The target is the bacterial lipoprotein-releasing system ATP-binding protein LolD.

Target sequence: MTDVLLACTKLSKDYRDGDHQLRVLDNVEITINSGEMLAVVGTSGSGKSTLLHLLGGLDKPSAGTVHFQGKDILSWSANQLADWRNQQLGFVYQFHHLLPEFNALENVAMPLLIGGLSARQAEQKAAEILKLVGLSARALHLPSELSGGERQRVAIARALVTDPALVLADEPTGNLDDETAQGIYELMLSLNQRLGTAFLIVTHDQTLAARLHRSLRLQQGRLVAGESA

Starting minibinder sequence: MKKRSKLLKNILKKLVDVFAKENGEDVKDEIFDDDDEDNDKLVEKAQKILQKIAKKADNYYFFLYYFDSIFRRLRQ

The predicted pose of the binder on its target:
């Protein structure tokens, strides 16, 4: 029996535009199993980013539920959500958002420092994950001294440093050339295999989606079956 | 020594600065004006800056991921 890590049921999101409500997500149902790499493919405006924000507890749905390891995250306090995100989730965005005054090691250590680890323990763990992303030699470099691909590897390491159960990735290769994007994709597959971390990747890139464990297509806020499963 | 609280304040100030700059705002004078500032006062300043900018910020949710955890830690 496969362990369900995250599930949403009848997930909907509306927002107001003047006197009108626009439905961005409409009865979305997704199950992500532990250790699974799932793609959600859609164009701009399909609701991909909104979906990630709801699944990460960063925004509230208009209807439906989100369960993490069987627990309804919508019942949690803001403090419980913040702790859950810090300890169990990682986020990767198209833009790395690295702190320019911190070197790679310090950027990767940041989620652990926020979560309460000592500087020594956080730096030790950050160094370990930097090794897994192939950047041990760059640990003391500032973001300005790194290539775009290296910056994204640092951002991926930062997302993984807490050993989360799930990484949510929003167009993680969308700001990279094709060759560098391939390298980042291969890195995420390797990390999934080595660490057992589940990934939910939203992207418009069908080539990336075709290489994951399965994919779903999001069109106009609704899921349709993915062909490349 | 209270190194953890000082470290968290430094991280928060830098994150607020990056968030604001990516949205075309300069808040250095607001957020870096007092190193000995009370934790609750700093969190209040940061929240006001975030609320002011959030209405137009596409990157808000990425930064919210970190802000909520820091705010919670500083208020303990």
């Amino acid at each position: 029996m496969t362990d369900v890590l995250l599930a949403c049921t009848k997930l909907s999101k509306d927002y107001r535009d003047g006197d009108h409500q626009l439905r961005v997500l409409d009865n979305v149902e997704i199950t992500i199993n532990s250790g699974e790499m799932l793609a959600v493919v859609g164009t701009s405006g399909s609701g991909k980013s909104t979906l990630l924000h709801l699944l990460g507890g960063l925004d509230k749905p208009s209807a439906g539920t989100v369960h993490f390891q069987g627990k309804d995250i919508l019942s949690w306090s803001a403090n419980q959500l913040a702790d859950w995100r810090n300890q169990q989730l990682g986020f990767v965005y198209q833009f790395h958002h690295l702190l320019p005054e911190f070197n790679a090691l310090e950027n990767v250590a940041m989620p652990l420092l926020i979560g309460g680890l000592s500087a020594r323990q956080a730096e030790q763990k950050a160094a370990e994950i930097l090794k897994l992303v192939g950047l041990s030699a760059r640990a003391l470099h500032l973001p300005s001294e790194l290539s775009g691909g290296e910056r994204q590897r640092v951002a991926i390491a930062r997302a993984l440093v807490t050993d989360p159960a799930l990484v949510l990735a929003d167009e993680p290769t969308g700001n990279l050339d094709d060759e560098t994007a391939q390298g980042i994709y291969e890195l995420m597959l390797s990390l999934n295999q080595r660490l057992g971390t589940a990934f939910l990747i939203v992207t418009h890139d069908q080539t990336l989606a075709a290489r994951l464990h399965r994919s779903l297509r999001l069109q106009q806020g609704r899921l349709v079956a993915g062909e490349s499963a | 020594m209270k190194k953890r609280s000082k470290l968290l304040k430094n991280i928060l100030k830098k994150l607020v600065d990056v968030f604001a700059k990516e949205n075309g705002e300069d808040v250095k004078d607001e957020i870096f004006d007092d190193d000995d500032e009370d934790n609750d006062k700093l969190v209040e300043k940061a929240q006001k800056i975030l609320q002011k900018i959030a209405k137009k910020a596409d990157n808000y949710y990425f930064f919210l991921y970190y802000f909520d955890s820091i705010f919670r830690r500083l208020r303990q």

All structures and binding effects here are model predictions, and experiments might show something different.

## Round 1: L64→R

Binder L64, in helix 3, rests against target L58. Does L64→R make the binder bind better?

Yes, predicted binding rises sharply, and this variant becomes the parent. Arginine keeps the contact with target L58 and adds a hydrogen bond to its backbone. That bond probably outweighs both the nearby positive charge of target R85 and the loss of binder R73's salt bridge to target D83.

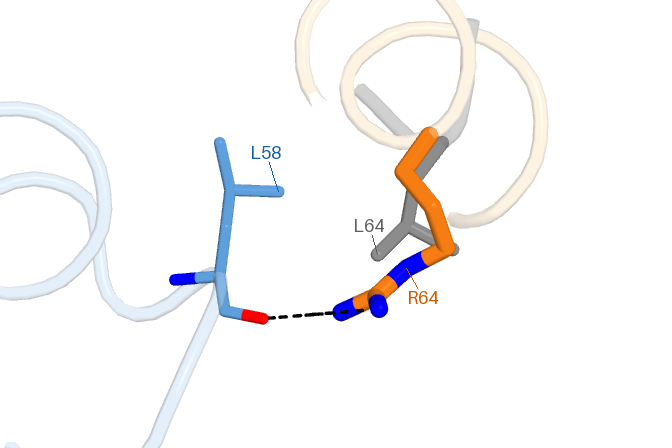
L64→R beside target L58, with the old side chain gray, the new one orange and the target's residues blue. These views use one predicted model apiece and draw its polar contacts as dashes; the text follows the consensus of the predictions, so the two can differ.

## Round 2: N59→D

Binder N59, in a loop, touches target Y93 and hydrogen-bonds to target H97. Is the N59→D variant worse at binding than the parent?

Yes, it is predicted to be worse, so the parent stays. Aspartate keeps both interactions and also leans on target H97, so the contacts do not explain the loss. Placing a charge in a partly buried spot may be costly.

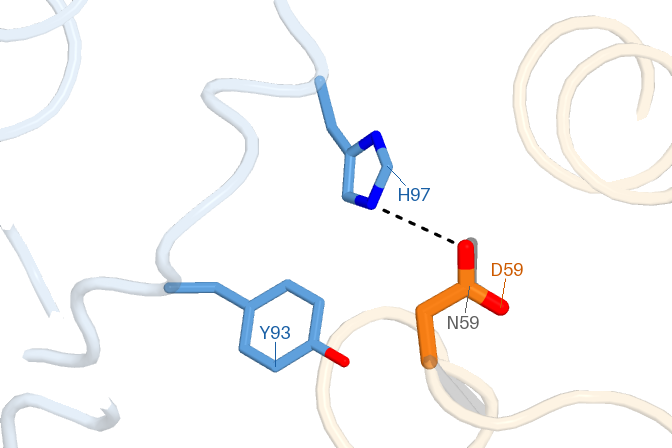
N59→D beside target Y93 and H97.

## Round 3: R4→Y/F67→L/R72→M

Binder R4, in helix 1, grazes target G116. In helix 3, F67 has no lasting target contact, while R72 touches target N79 and forms a salt bridge with D83. How does R4→Y/F67→L/R72→M affect the bound state?

The modelled bound state is stabilised, making this the new parent. Y4 lies against target G116 and hydrogen-bonds to the I114 backbone, M72 touches target N79 and D83, and L67 stays off the interface. Binder F62 now reaches target R158, and binder Y66 reaches target P111 and I114. These gains may outweigh the hydrogen bonds lost by binder S69 and R73, but no single change can be credited.

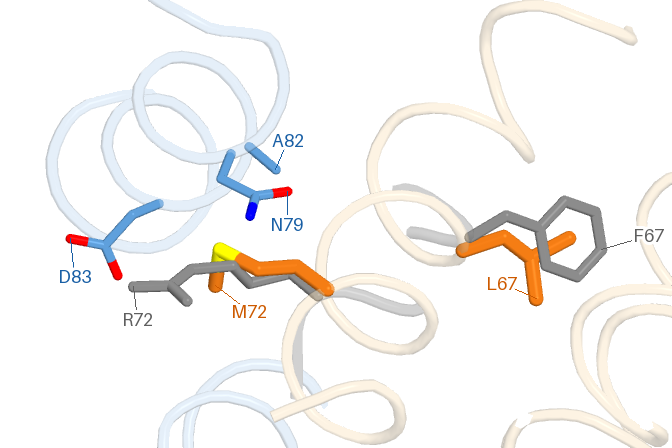
R72→M and F67→L, with target N79, A82 and D83.

## Round 4: Y4→F/L7→F/M72→L

Binder Y4 hydrogen-bonds to the target's I114 backbone, L7 meets target L113, and M72 meets target N79 and D83. In which direction does Y4→F/L7→F/M72→L shift affinity?

Downward: predicted affinity drops steeply, and the parent is kept. F4 still touches target G116 but has no hydroxyl for the hydrogen bond. F7 and L72 keep their partners, with L72 adding target A82, while binder I11, K14 and L15 each lose some contact. Helix 1 may sit less snugly, though the changes cannot be judged separately.

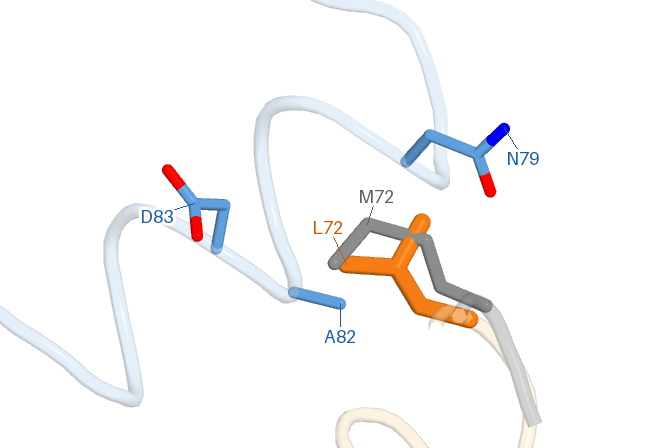
M72→L beside target N79, A82 and D83.

## Round 5: L8→V

Binder L8, in helix 1, lies against target I114. Will L8→V let the binder engage the target more strongly?

No, it is expected to engage less strongly, and the change is dropped. Valine only brushes target L113, and binder R73 also loses its packing against target I114. The shorter side chain probably cannot reach far enough to cover this hydrophobic patch.

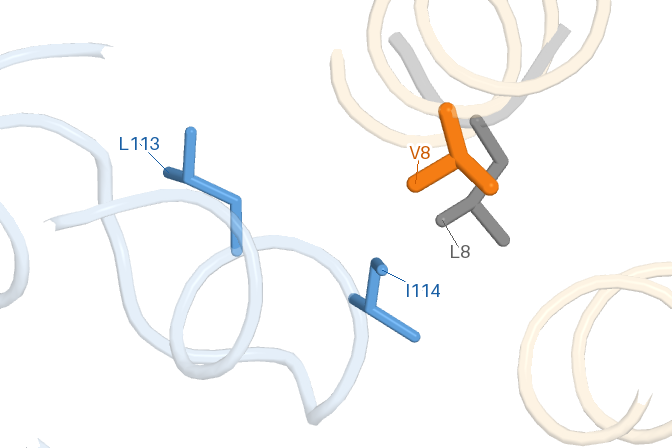
L8→V with target L113 and I114.

## Round 6: F63→V/Y65→W/R73→Y

In binder helix 3, F63 touches target H97, and Y65 sits among target L58, R85, L89 and F91. Binder R73 forms a salt bridge with target D83 and hydrogen-bonds to the I114 backbone. Does F63→V/Y65→W/R73→Y improve binding?

No, predicted binding is far worse, and the parent stands. V63 loses target H97, while Y73 gives up the salt bridge and backbone bond for a hydrogen bond to target D83. W65 additionally reaches target G90 and L168, but its bulk may be a burden, or may simply fail to offset those losses.

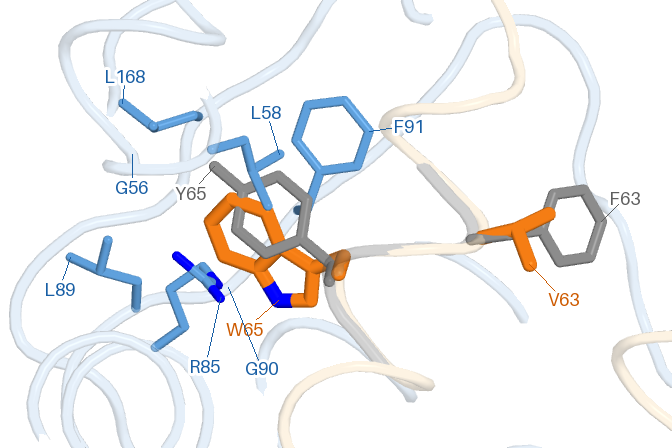
Y65→W and F63→V, with target residues including L58, R85, F91 and L168.

## Round 7: D68→S

Binder D68, in helix 3, forms a salt bridge with target R85. Is the D68→S variant worse at binding than the parent?

Yes, it is predicted to be much worse and is set aside. The variant cannot be placed reliably on the target, so its contacts are unknown. Serine is uncharged, which suggests that the salt bridge is an important anchor, perhaps also easing repulsion between binder R64 and target R85.

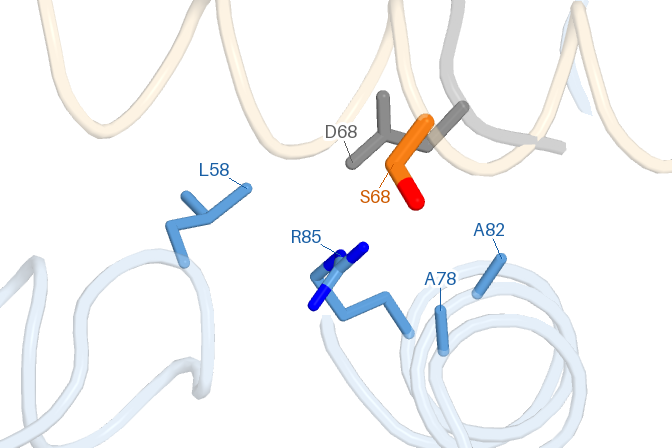
D68→S laid onto the parent's pose, with target L58, A78, A82 and R85.

## Round 8: F63→M

Binder F63 sets its ring against target H97. What does F63→M do to the bound state?

The computed bound state is destabilised, so F63 stays. Methionine makes no lasting target contact, and the backbone hydrogen bond from binder D58 to target Y93 disappears. A flat, rigid ring probably fits against the histidine better than a flexible chain does.

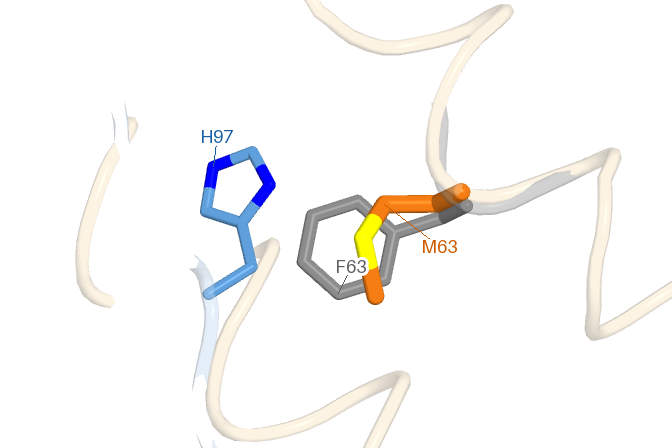
F63→M beside target H97.

## Round 9: Y65→F

Binder Y65 occupies a pocket lined by target L58, R85, L89 and F91. Which way does Y65→F move affinity?

Upward: predicted affinity rises, and this variant becomes the parent. Phenylalanine keeps those neighbours and adds target G90. Removing the hydroxyl probably spares the cost of burying a polar group in a largely hydrophobic pocket.

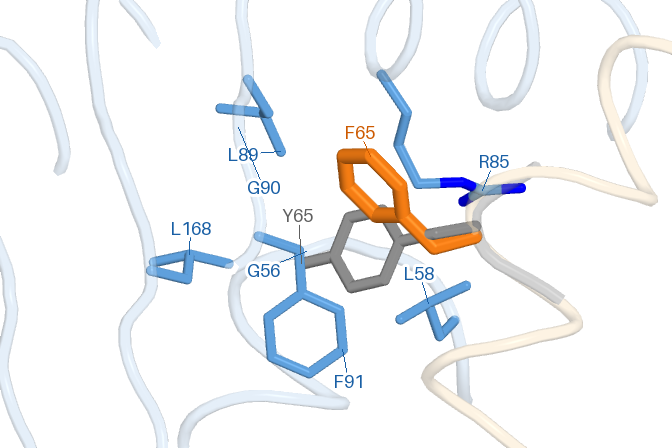
Y65→F among target residues including L58, R85, L89, G90 and F91.

## Round 10: E25→V/N59→D/S69→P

Binder E25 sits in a loop off the interface, N59 meets target Y93 and H97, and S69, in helix 3, skims target A82, N86 and I114. Will E25→V/N59→D/S69→P strengthen engagement?

No, modelled engagement weakens, and the parent is retained. V25 stays off the target, D59 keeps its partners, and P69 presses closer to serine's neighbours, while binder Y66 loses target I114. N59→D is unfavorable alone in round 2 and may be enough to explain this, though proline could also strain the helix.

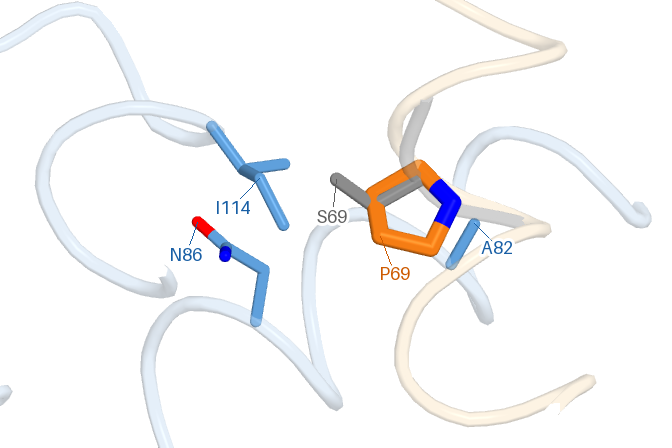
S69→P with target A82, N86 and I114.

## Round 11: K13→R

Binder K13, in helix 1, has no persistent contact with the target. Does the K13→R variant bind worse than the parent?

No, it is predicted to be about equivalent, and the parent stays. Arginine also finds no partner on the target, so swapping one positive side chain for another here probably matters little.

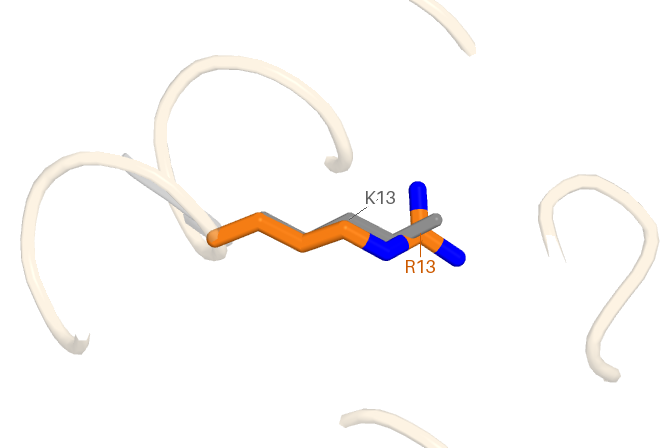
K13→R, with no target residue close enough to draw.

## Round 12: E22→R

Binder E22, in helix 1, touches target H97. How does E22→R affect the bound state?

The modelled bound state is about as stable as before, and E22 is kept. Arginine still touches target H97, and binder R73 gains a hydrogen bond to the target's G115 backbone. Tolerance of this reversal suggests that the contact depends little on charge.

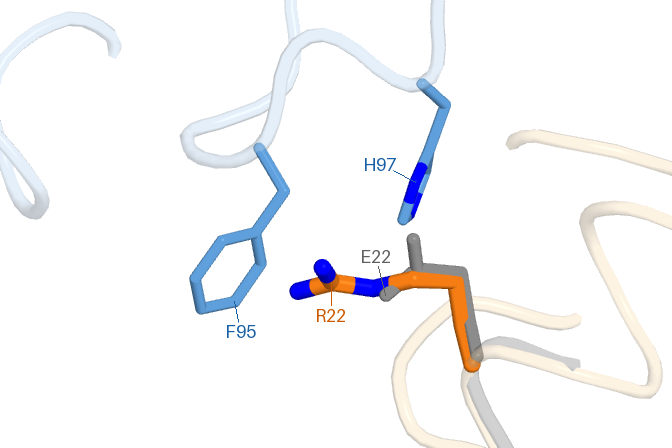
E22→R with target F95 and H97.

## Round 13: E22→D/I70→L/R73→S

Binder E22 touches target H97, and I70, in helix 3, touches target I114. Binder R73 pairs with target D83 and holds target I114 and G115. In which direction does E22→D/I70→L/R73→S shift affinity?

Downward: expected affinity falls sharply, and the parent remains. No trustworthy bound arrangement emerges, so the new contacts cannot be read. Losing R73's charge and reach is a plausible cause, but the other changes may contribute.

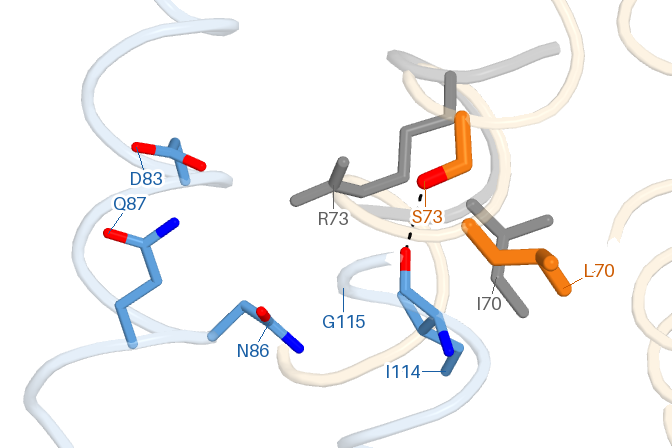
R73→S and I70→L, with target D83, N86, Q87, I114 and G115.

## Round 14: L12→A/Q47→K/A54→G

Binder L12, in helix 1, and Q47 and A54, in helix 2, all lack lasting target contacts. Will L12→A/Q47→K/A54→G let the binder engage more strongly?

No, it is predicted to engage about as strongly, and the changes are not kept. Binder Y66 loses touch with target R158, but the new residues remain off the interface, which probably explains the tolerance.

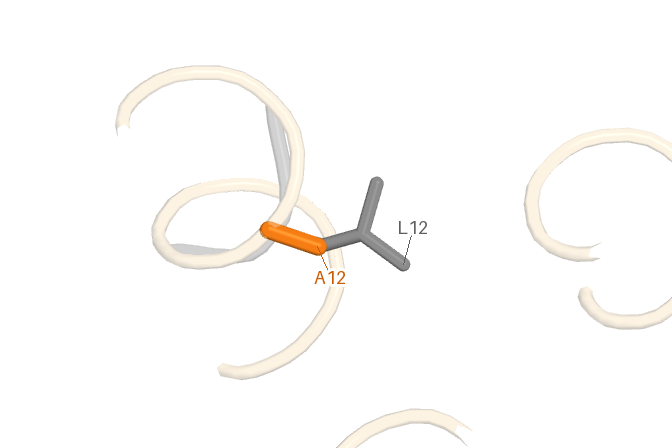
L12→A, with no target residue near enough to show.

## Round 15: L15→Y/F63→H/F65→Y

Binder L15, in helix 1, contacts target L99 and M110. Binder F63 meets target H97, and F65 fills the pocket by target F91. Does L15→Y/F63→H/F65→Y make the binder bind better?

No, computed binding is far worse, and the parent stands. Y15 loses target M110, and although H63 keeps target H97, binder N59 loses target Y93 and H97. Y65 hydrogen-bonds to the backbone of target R85 and L89 but packs less widely. Reversing round 9 probably accounts for part of the loss.

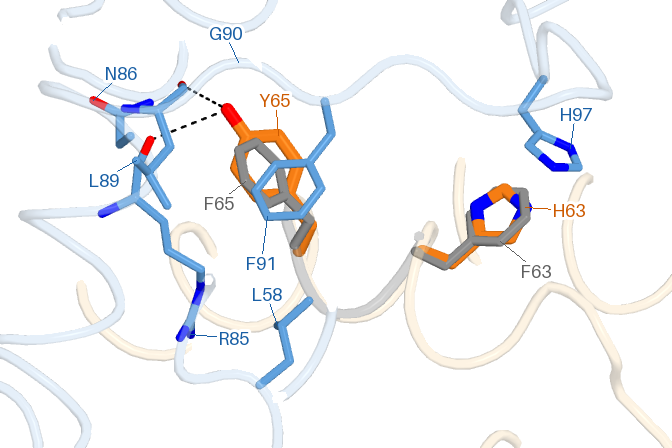
F65→Y and F63→H, with target residues including R85, L89, F91 and H97.

## What LolD wants from a binder

The best design is the parent from round 9. It carries R4→Y/L64→R/Y65→F/F67→L/R72→M and is predicted to bind far better than the start, with a confidently modelled interface.

Final sequence: MKKYSKLLKNILKKLVDVFAKENGEDVKDEIFDDDDEDNDKLVEKAQKILQKIAKKADNYYFFRFYLDSIFMRLRQ

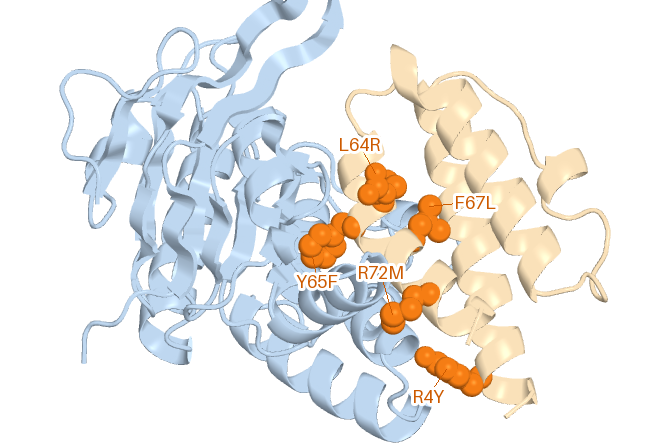
The final complex, with the target pale blue, the binder pale orange and the side chains that differ from the start as orange spheres.

The predictions favor an aromatic face on binder helix 3. Single changes support phenylalanine at 65, in the pocket by target L58 and F91, and at 63, against target H97. Binder Y61, F62 and Y66 extend this face, though they are never varied. Around it, the predictions favor arginine at 64 to bond with the target's L58 backbone and aspartate at 68 to pair with target R85. Arginine at 73, pairing with target D83, also looks useful, but is only replaced alongside other changes.

On helix 1, the predictions favor hydrophobic side chains long enough to cover target M110, L113 and I114, most clearly leucine at 8, accompanied by binder L7, I11 and L15. Tyrosine at 4 may help by bonding to the target's backbone. Binder positions 12, 13, 47 and 54 tolerate the changes tried, and 22 accepts arginine.

The predictions argue against aspartate at 59, valine at 8, a hydroxyl on the ring at 65, giving up phenylalanine at 63 and, most strongly among the single changes, removing the negative charge at 68.